Engineer: The target is a DUF465 domain-containing protein from Rhodobacterales, possibly just one domain of it: MLVDDKKRKMDRTAVLQVELATMRQQHRDLDMAIDAIHETANPDMLTLQRLKRQKLAIKDEISRLEDEITPDIIA

The starting binder is a 115-residue nanobody: QVQLQESGGGLVQAGGSLRLSCAASGSVFIIPVITWYRQAPGKQREWVATMLTRSSTEYASSVEGRFTLSRDNAKNTVYLQMNSLKPEDTAVYYCNLVLQGKQYWGQGTQVTVSS

A model of the two together, with the target as the first chain:
């Protein structure tokens, strides 16, 4: 194993873990923001739909990142 | 601990522009969820705009195309650029930051749009 290859693989894993932590926090924070918007008078239903779709998109990306990290480690 | 300070409000003629600032002090995550609300006298609080991700923003239909969110990470500040202002935009504007499962609110800044 070349030293350059090992360093590049470690750098990629560290980047993925930071991105995963960021996305998990964003998902939790967006969930709280959606709840707060829902409590306002006459909430904009189109915007709530768009925010919920973005929350789902974040969840899907979290799953893809988890799969990329986990299968490499297990296999 | 995070504290928020809004600024940039004032009196402006209809059709004019204002830029609101929300300055955060303390430890702030690089990409928190940031929301602007507004409240006119005698009315309930209304959602205005949310910055969700690094480049993702959503706006209420009443302000879409006229208001723009932006941020300056070096100053730990979020901006709301308000163009083509209408008397209906008159309200106290509040910045809300959701970070690590906690909400933080500023004290608000008054925007008054005259005919």
């Amino acid at each position: 194993m070349l030293v350059d290859d090992k360093k590049r693989k470690m750098d990629r894993t560290a980047v993925l873990q930071v991105e995963l932590a960021t996305m998990r926090q964003q998902h939790r924070d967006l969930d709280m923001a959606i709840d707060a918007i829902h409590e306002t008078a006459n909430p904009d239903m189109l915007t709530l739909q768009r925010l919920k779709r973005q929350k789902l998109a974040i969840k899907d990306e979290i799953s893809r990142l988890e799969d990329e990290i986990t299968p490499d480690i297990i296999a | 601990q995070v504290q928020l300070q809004e600024s940039g409000g004032g009196l402006v003629q209809a059709g004019g522009s204002l830029r609101l600032s929300c300055a955060a002090s303390g430890s702030v995550f690089i990409i928190p969820v940031i929301t602007w609300y507004r409240q006119a006298p005698g009315k309930q609080r209304e959602w205005v705009a949310t910055m969700l991700t690094r480049s993702s923003t959503e706006y209420a239909s009443s302000v879409e195309g006229r208001f723009t969110l932006s941020r300056d990470n070096a100053k730990n500040t979020v901006y709301l650029q308000m163009n083509s202002l209408k008397p209906e935009d008159t309200a106290v504007y509040y910045c809300n930051l959701v970070l690590q499962g906690k909400q933080y609110w500023g004290q608000g800044t008054q925007v008054t749009v005259s005919s």

How does it sit on the target?

Analyst: The prediction finds no definite placement for it. All structures and binding changes here are computed, with nothing measured at the bench. Residues are numbered sequentially along each chain, not by an antibody scheme, and each step is compared with the baseline, the best design so far.

Engineer: Does G101S favour or disfavour binding?

Analyst: It favours predicted binding and becomes the baseline. The binder now settles against the helical target, with Ser101 in CDR3 hydrogen-bonding to target Gln25 and making a backbone hydrogen bond with target Asp29. Glycine has no side chain, so serine plausibly adds a small polar anchor while restraining the loop.

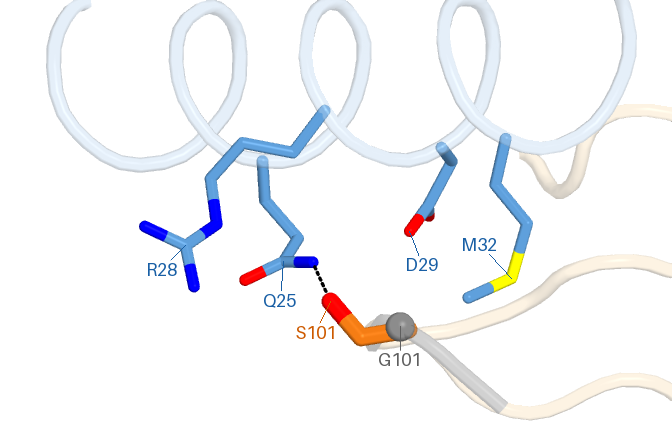
G101S beside target Gln25 and Asp29, with the old residue gray, the new one orange and the target's residues blue. Each close-up shows one of several predicted models, with close polar atoms joined by dashes; the text goes by what most predictions agree on, which may be fewer bonds.

Engineer: With L52Y, V98A and L99Q, is binding tightened or loosened?

Analyst: Greatly loosened, by the prediction, with no reliable placement. Binder Leu52 had rested against target Leu30 and Gln54, and binder Val98 against target Asp29, Met32 and Ala33. Tyrosine may crowd the first patch and alanine underfill the second.

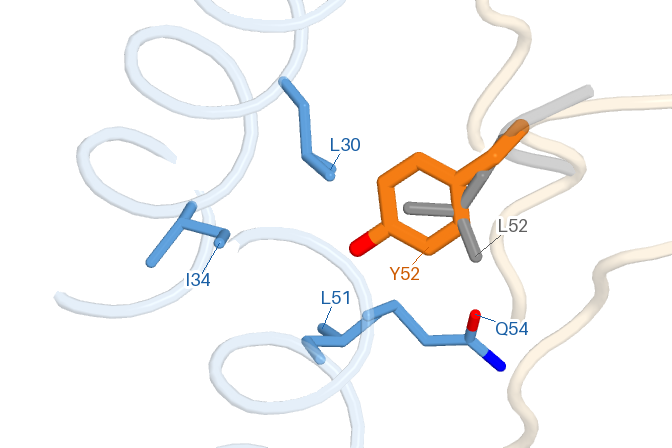
L52Y overlaid on the earlier pose, near target Leu30, Leu51 and Gln54.

Engineer: How does binding shift, if at all, with V33Y, T53L and V98N?

Analyst: It shifts far downward in the model, and the placement becomes uncertain. Binder Val33 in CDR1 had nestled against target Asp29, Leu30 and Ala33, while binder Thr53 only grazed target Gln26. A bulky ring at 33 or a polar amide at 98 could spoil close nonpolar packing.

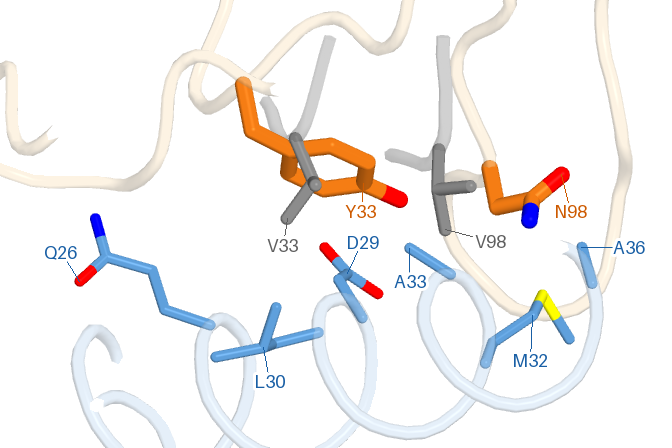
V33Y and V98N overlaid on the earlier pose, near target Asp29, Leu30, Met32 and Ala33.

Engineer: Do T50M, E58D and S101Y compromise recognition?

Analyst: Yes, predicted recognition suffers, and no clear pose remains. In CDR2, Thr50 had touched target Leu51, while binder Glu58 formed a salt bridge with target Arg50 and a hydrogen bond with target Gln54. Aspartate keeps the charge but may fall short, and methionine and tyrosine both need extra room.

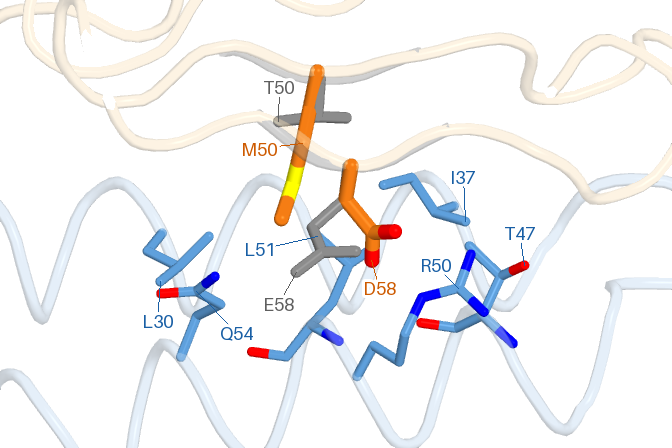
E58D and T50M overlaid on the earlier pose, near target Arg50, Leu51 and Gln54.

Engineer: Comment on whether E58K, Y59L and S101G favour binding.

Analyst: They strongly disfavour computed binding, leaving the pose unresolved. Lysine puts a positive charge where glutamate paired with target Arg50, and glycine undoes the earlier gain. Binder Tyr59 had made backbone hydrogen bonds with target Thr47 and Arg50, so leucine's part is harder to read.

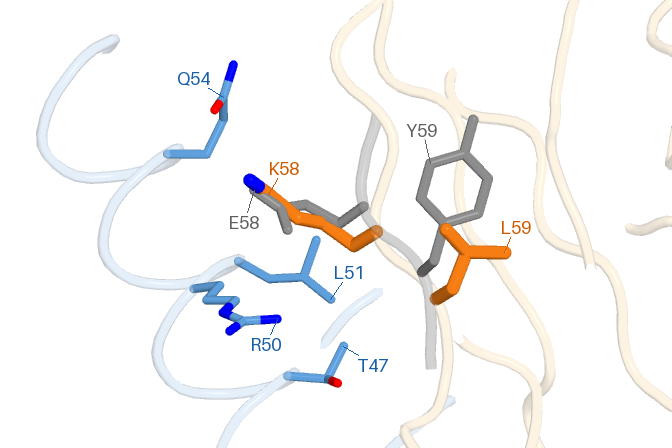
E58K and Y59L with target Thr47, Arg50 and Gln54.

Engineer: Does L99P alone tighten or loosen binding?

Analyst: It loosens it sharply, by the look of the model, which can no longer place the binder. Binder Leu99 only brushed target Asp29, so the likely cause is the backbone: proline restricts its angles and lacks an amide hydrogen, which could distort CDR3.

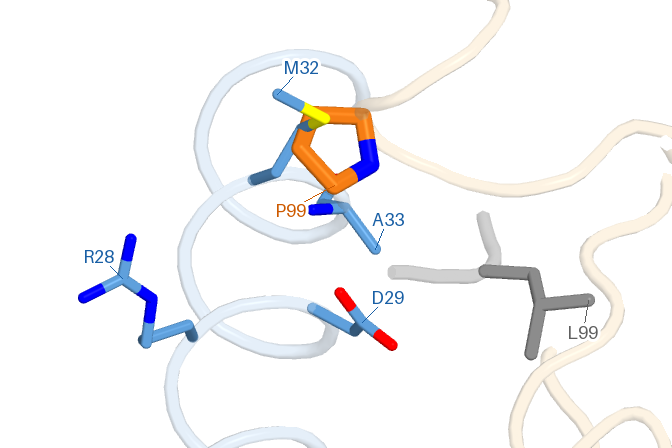
L99P overlaid on the earlier pose, near target Asp29 and Met32.

Engineer: Which way does binding move with I31L, L52F and V98H?

Analyst: Steeply downward, as predicted by a model that finds no settled pose. Binder Ile31 had no lasting contact, so suspicion falls on the packing positions, 52 and 98. Flat rings may fit poorly where branched aliphatic chains sat, though neither substitution is isolated.

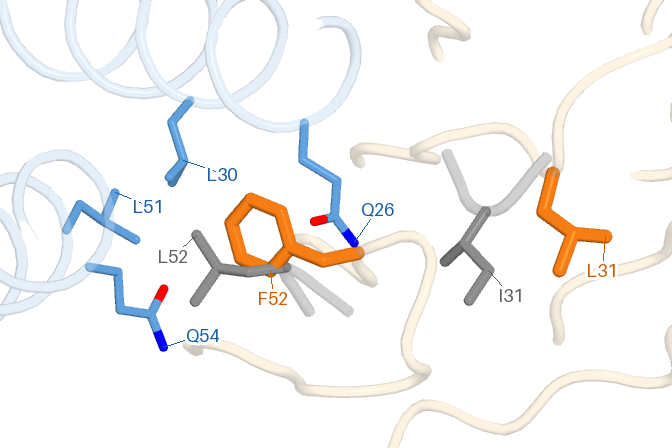
L52F and I31L with target Gln26, Leu30, Leu51 and Gln54.

Engineer: Is recognition compromised by V33Y, E58S and S101F?

Analyst: Yes, severely in the prediction, and the pose is undefined. Serine cannot replace the charge pairing with target Arg50, and phenylalanine has no hydroxyl for target Gln25. Tyrosine at binder position 33 may again be too large.

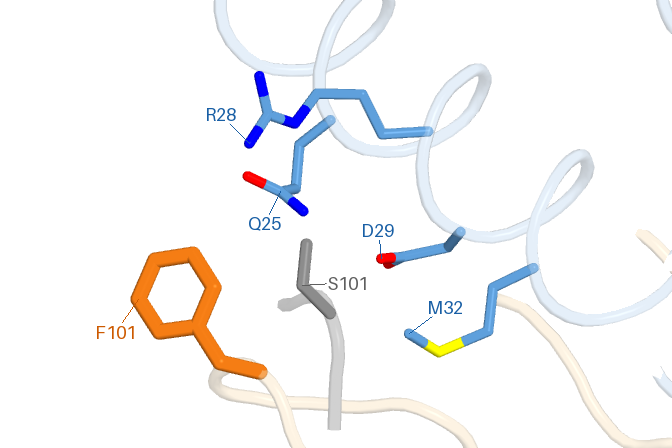
S101F overlaid on the earlier pose, near target Gln25, Arg28 and Asp29.

Engineer: Do S56R, S101T and K102F work for or against binding?

Analyst: Heavily against modelled binding, with no dependable placement. Binder Ser56 had hydrogen-bonded to target Gln54, and binder Lys102 skimmed target Met32. Threonine keeps a hydroxyl at 101, but its methyl might crowd the site; the long arginine or the phenylalanine could equally be responsible.

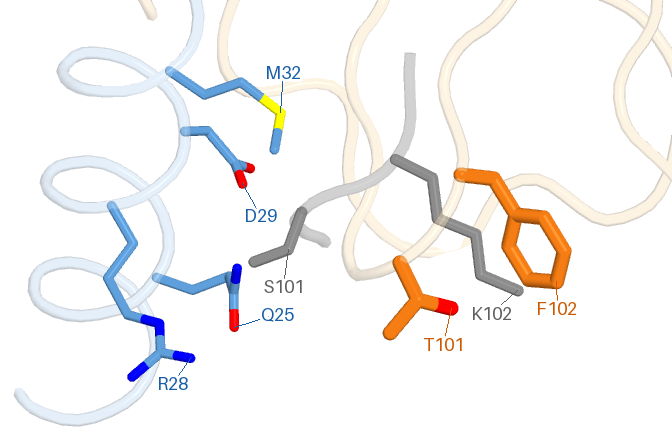
S101T and K102F overlaid on the earlier pose, near target Gln25, Asp29 and Met32.

Engineer: With I31L, L99R and K102Q, is binding tighter or looser?

Analyst: Seemingly neither in the prediction, so the baseline still carries only G101S. Binder position 31 remains without steady contact, while 99 and 102 still just brush target Asp29 and Met32, respectively. These peripheral sites appear tolerant. Binder Arg54 gains a salt bridge to target Glu19, with no net benefit.

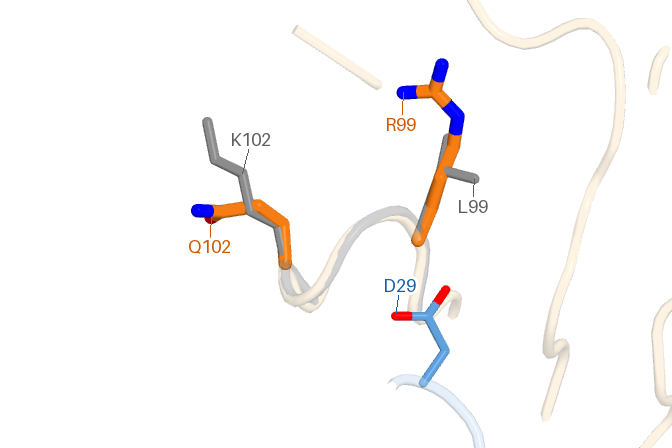
L99R and K102Q with target Asp29.

Engineer: How does binding respond to L52V, S56M and Q100T?

Analyst: Predicted binding shifts downward, and the pose becomes doubtful. Binder Gln100 had lain against target Gln25, with a backbone hydrogen bond to target Asp29. Threonine there and valine at 52 may lack reach, while methionine removes the hydroxyl that met target Gln54.

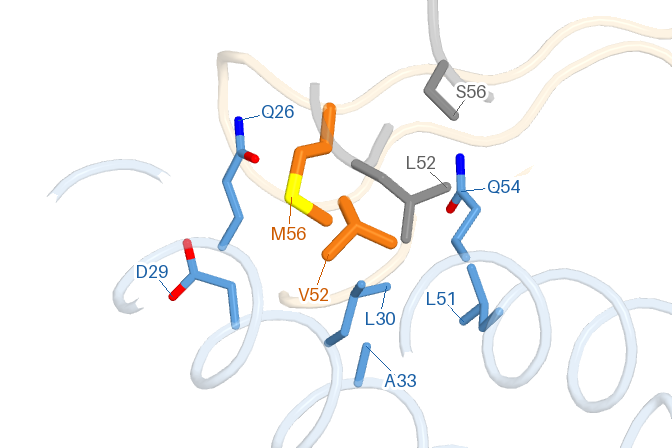
L52V and S56M with target Leu30, Leu51 and Gln54.

Engineer: Do I31N, V33I and V98I compromise recognition?

Analyst: No, predicted recognition improves, and all three join the baseline. Binder Ile33 and Ile98 keep the valines' partners around target Asp29 and Ala33, each adding a carbon that may fill space more snugly. Binder Asn31 now lightly meets target Thr22, Gln26 and Asp29, although binder Gln103 leaves target Met32. The credit cannot be divided.

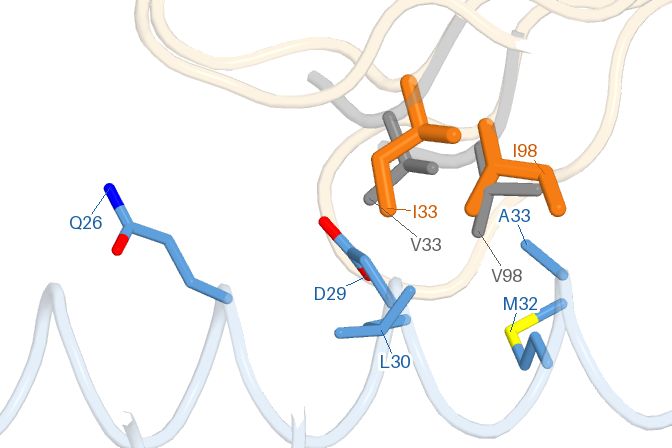
V33I and V98I with target Asp29, Leu30, Met32 and Ala33.

Engineer: Do I34T, S56I and L99K favour or disfavour binding?

Analyst: They do neither in the model, so the baseline stands. Binder Ile56 trades a hydrogen bond with target Gln54 for packing against it, suggesting that bond is dispensable. Binder Thr34 makes no steady contact, binder Lys99 grazes target Asp29 as leucine did, and binder Thr53 loses touch with target Gln26.

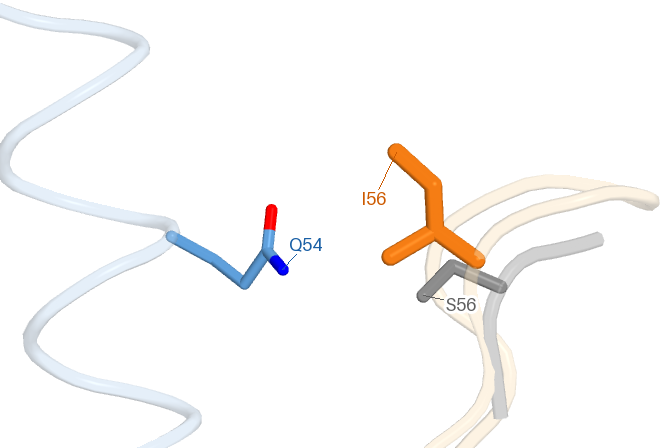
S56I with target Gln54.

Engineer: With I33R, L52S and Y59S, is binding tightened or loosened?

Analyst: Much loosened, going by the prediction, with no convincing pose. Arginine brings a long, charged chain to the patch around target Leu30. Serine at 52 removes the hydrocarbon that in this baseline meets target Leu51 and Gln54. Either could undermine packing, while binder Tyr59's link to target Thr47 was a backbone hydrogen bond.

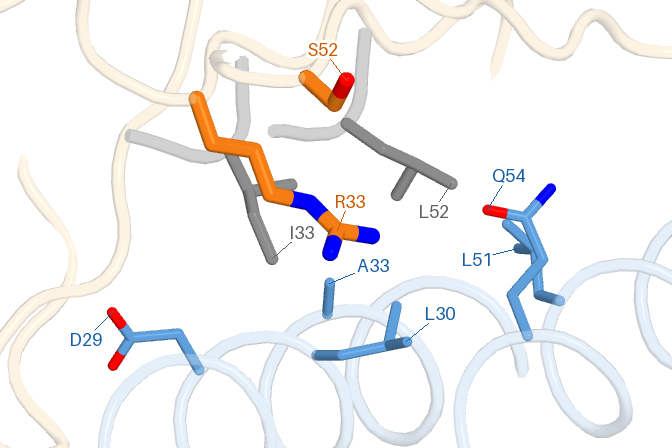
I33R and L52S overlaid on the earlier pose, near target Leu30, Ala33, Leu51 and Gln54.

Engineer: How does binding shift, if at all, with N31Y, I33K and S56W?

Analyst: Computed binding shifts downward, and the binder adopts a different pose. Its Lys33 hydrogen-bonds to target Gln54 instead of packing around target Leu30, its Tyr31 lies against target Glu19, and its Trp56 moves from target Gln54 to Ala57. The new contacts apparently do not repay the lost fit.

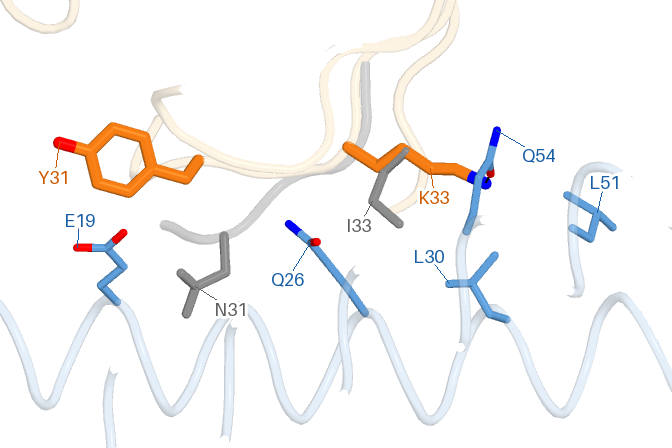
I33K and N31Y near target Glu19, Leu30 and Gln54, with the old binder overlaid on the new pose.

Engineer: Is recognition compromised by P32G, L52I and S56I?

Analyst: No, modelled recognition improves, making this the baseline. Binder Ile52 reaches target Leu30 as well as Leu51 and Gln54, perhaps because it branches differently from leucine at the same size. Binder Ile56 again packs against target Gln54. Binder Trp47 gains target Leu51, while binder Tyr59 loses its backbone bond to target Thr47. Binder Gly32 has no steady contact but could let CDR1 adjust, so no single substitution earns the credit.

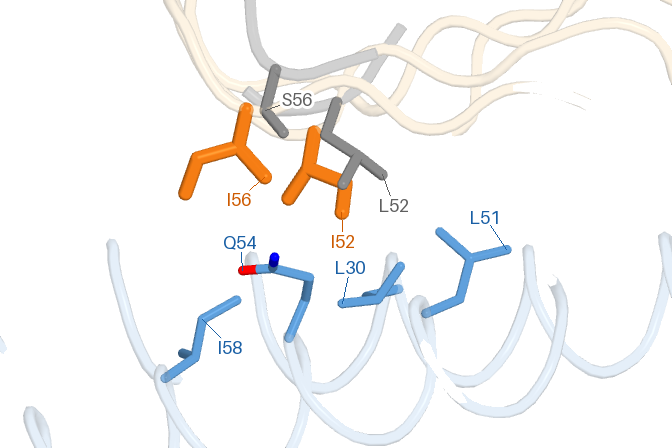
L52I and S56I with target Leu30, Leu51, Gln54 and Ile58.

Engineer: Comment on whether V28A, T57I and L99K favour binding.

Analyst: They disfavour predicted binding and are not kept. Binder positions 28 and 57 lack steady contacts before and after, and 99 still skims target Asp29, so their contacts do not explain it. The pose shifts, though: binder Tyr37 loses target Ile37 and Thr40, binder Ile33 exchanges target Asp29 for Gln26, and binder Asn31 gains a hydrogen bond to target Thr22.

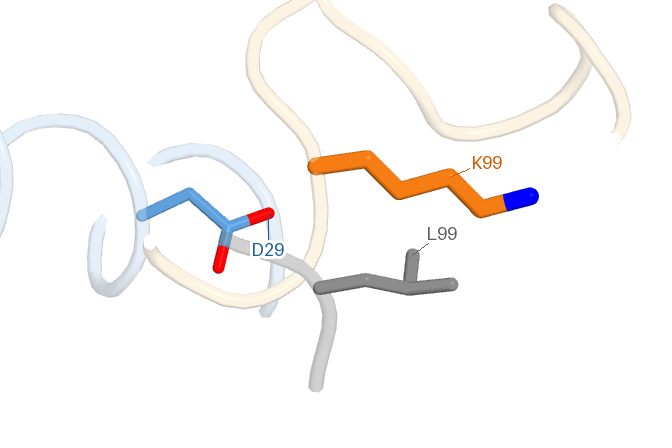
L99K with target Asp29.

Engineer: With I34T, S55D and L99K, is binding tightened or loosened?

Analyst: Tightened, by the look of the prediction, and all three are kept. The contacts offer no explanation: binder positions 34 and 55 have no steady partner either way, and 99 barely reaches target Asp29. S55D is the newcomer, but the baseline and accompanying substitutions differ from earlier steps, so its effect is not isolated.

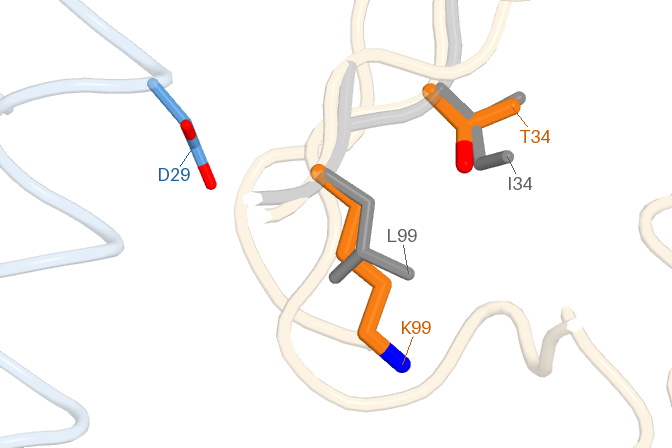
L99K and I34T with target Asp29.

Engineer: Which design is best overall?

Analyst: That last one, predicted to bind far better than the start and with a confidently modelled interface. It carries I31N, P32G, V33I, I34T, L52I, S55D, S56I, V98I, L99K and G101S: QVQLQESGGGLVQAGGSLRLSCAASGSVFINGITTWYRQAPGKQREWVATMITRDITEYASSVEGRFTLSRDNAKNTVYLQMNSLKPEDTAVYYCNLIKQSKQYWGQGTQVTVSS

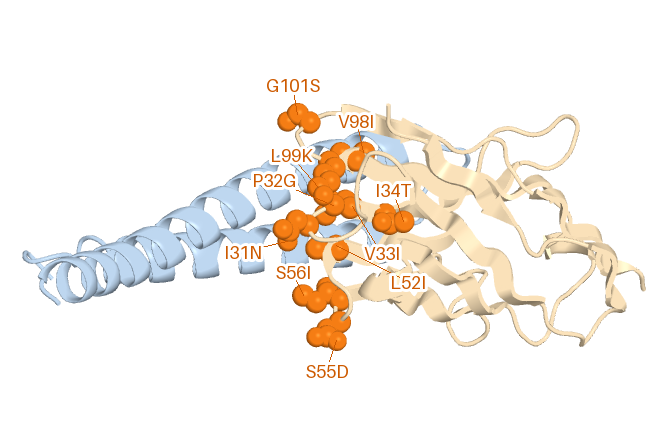
The final complex, with the target pale blue, the binder pale orange and the side chains that differ from the start as orange spheres.

Engineer: What does this target want from a binder?

Analyst: The predictions favour medium-sized, branched hydrophobic side chains against its helices: isoleucine at binder positions 33 and 98 for the patch of target Asp29, Leu30, Met32 and Ala33, and at 52 and 56 around target Gln54. They also favour polar anchors. Binder Ser101, the only gain isolated by a single substitution, joins Gln100 in holding target Gln25 and Asp29. Binder Glu58 hydrogen-bonds to target Gln54 and lies against target Arg50 and Leu51.

The framework carries the interface too. Binder Tyr37 and Trp47 cover target Ile37, binder Gln44 and Arg45 meet target Ala41, and binder Ser61 hydrogen-bonds to target Asp44. In the final design, binder Glu64 supplies the salt bridge to target Arg50.

The predictions disfavour proline at binder position 99. Less certainly, since these came in combinations, they disfavour rings or positive charges at 33, rings or smaller residues at 52 and 98, bulk at 101, and replacing Glu58.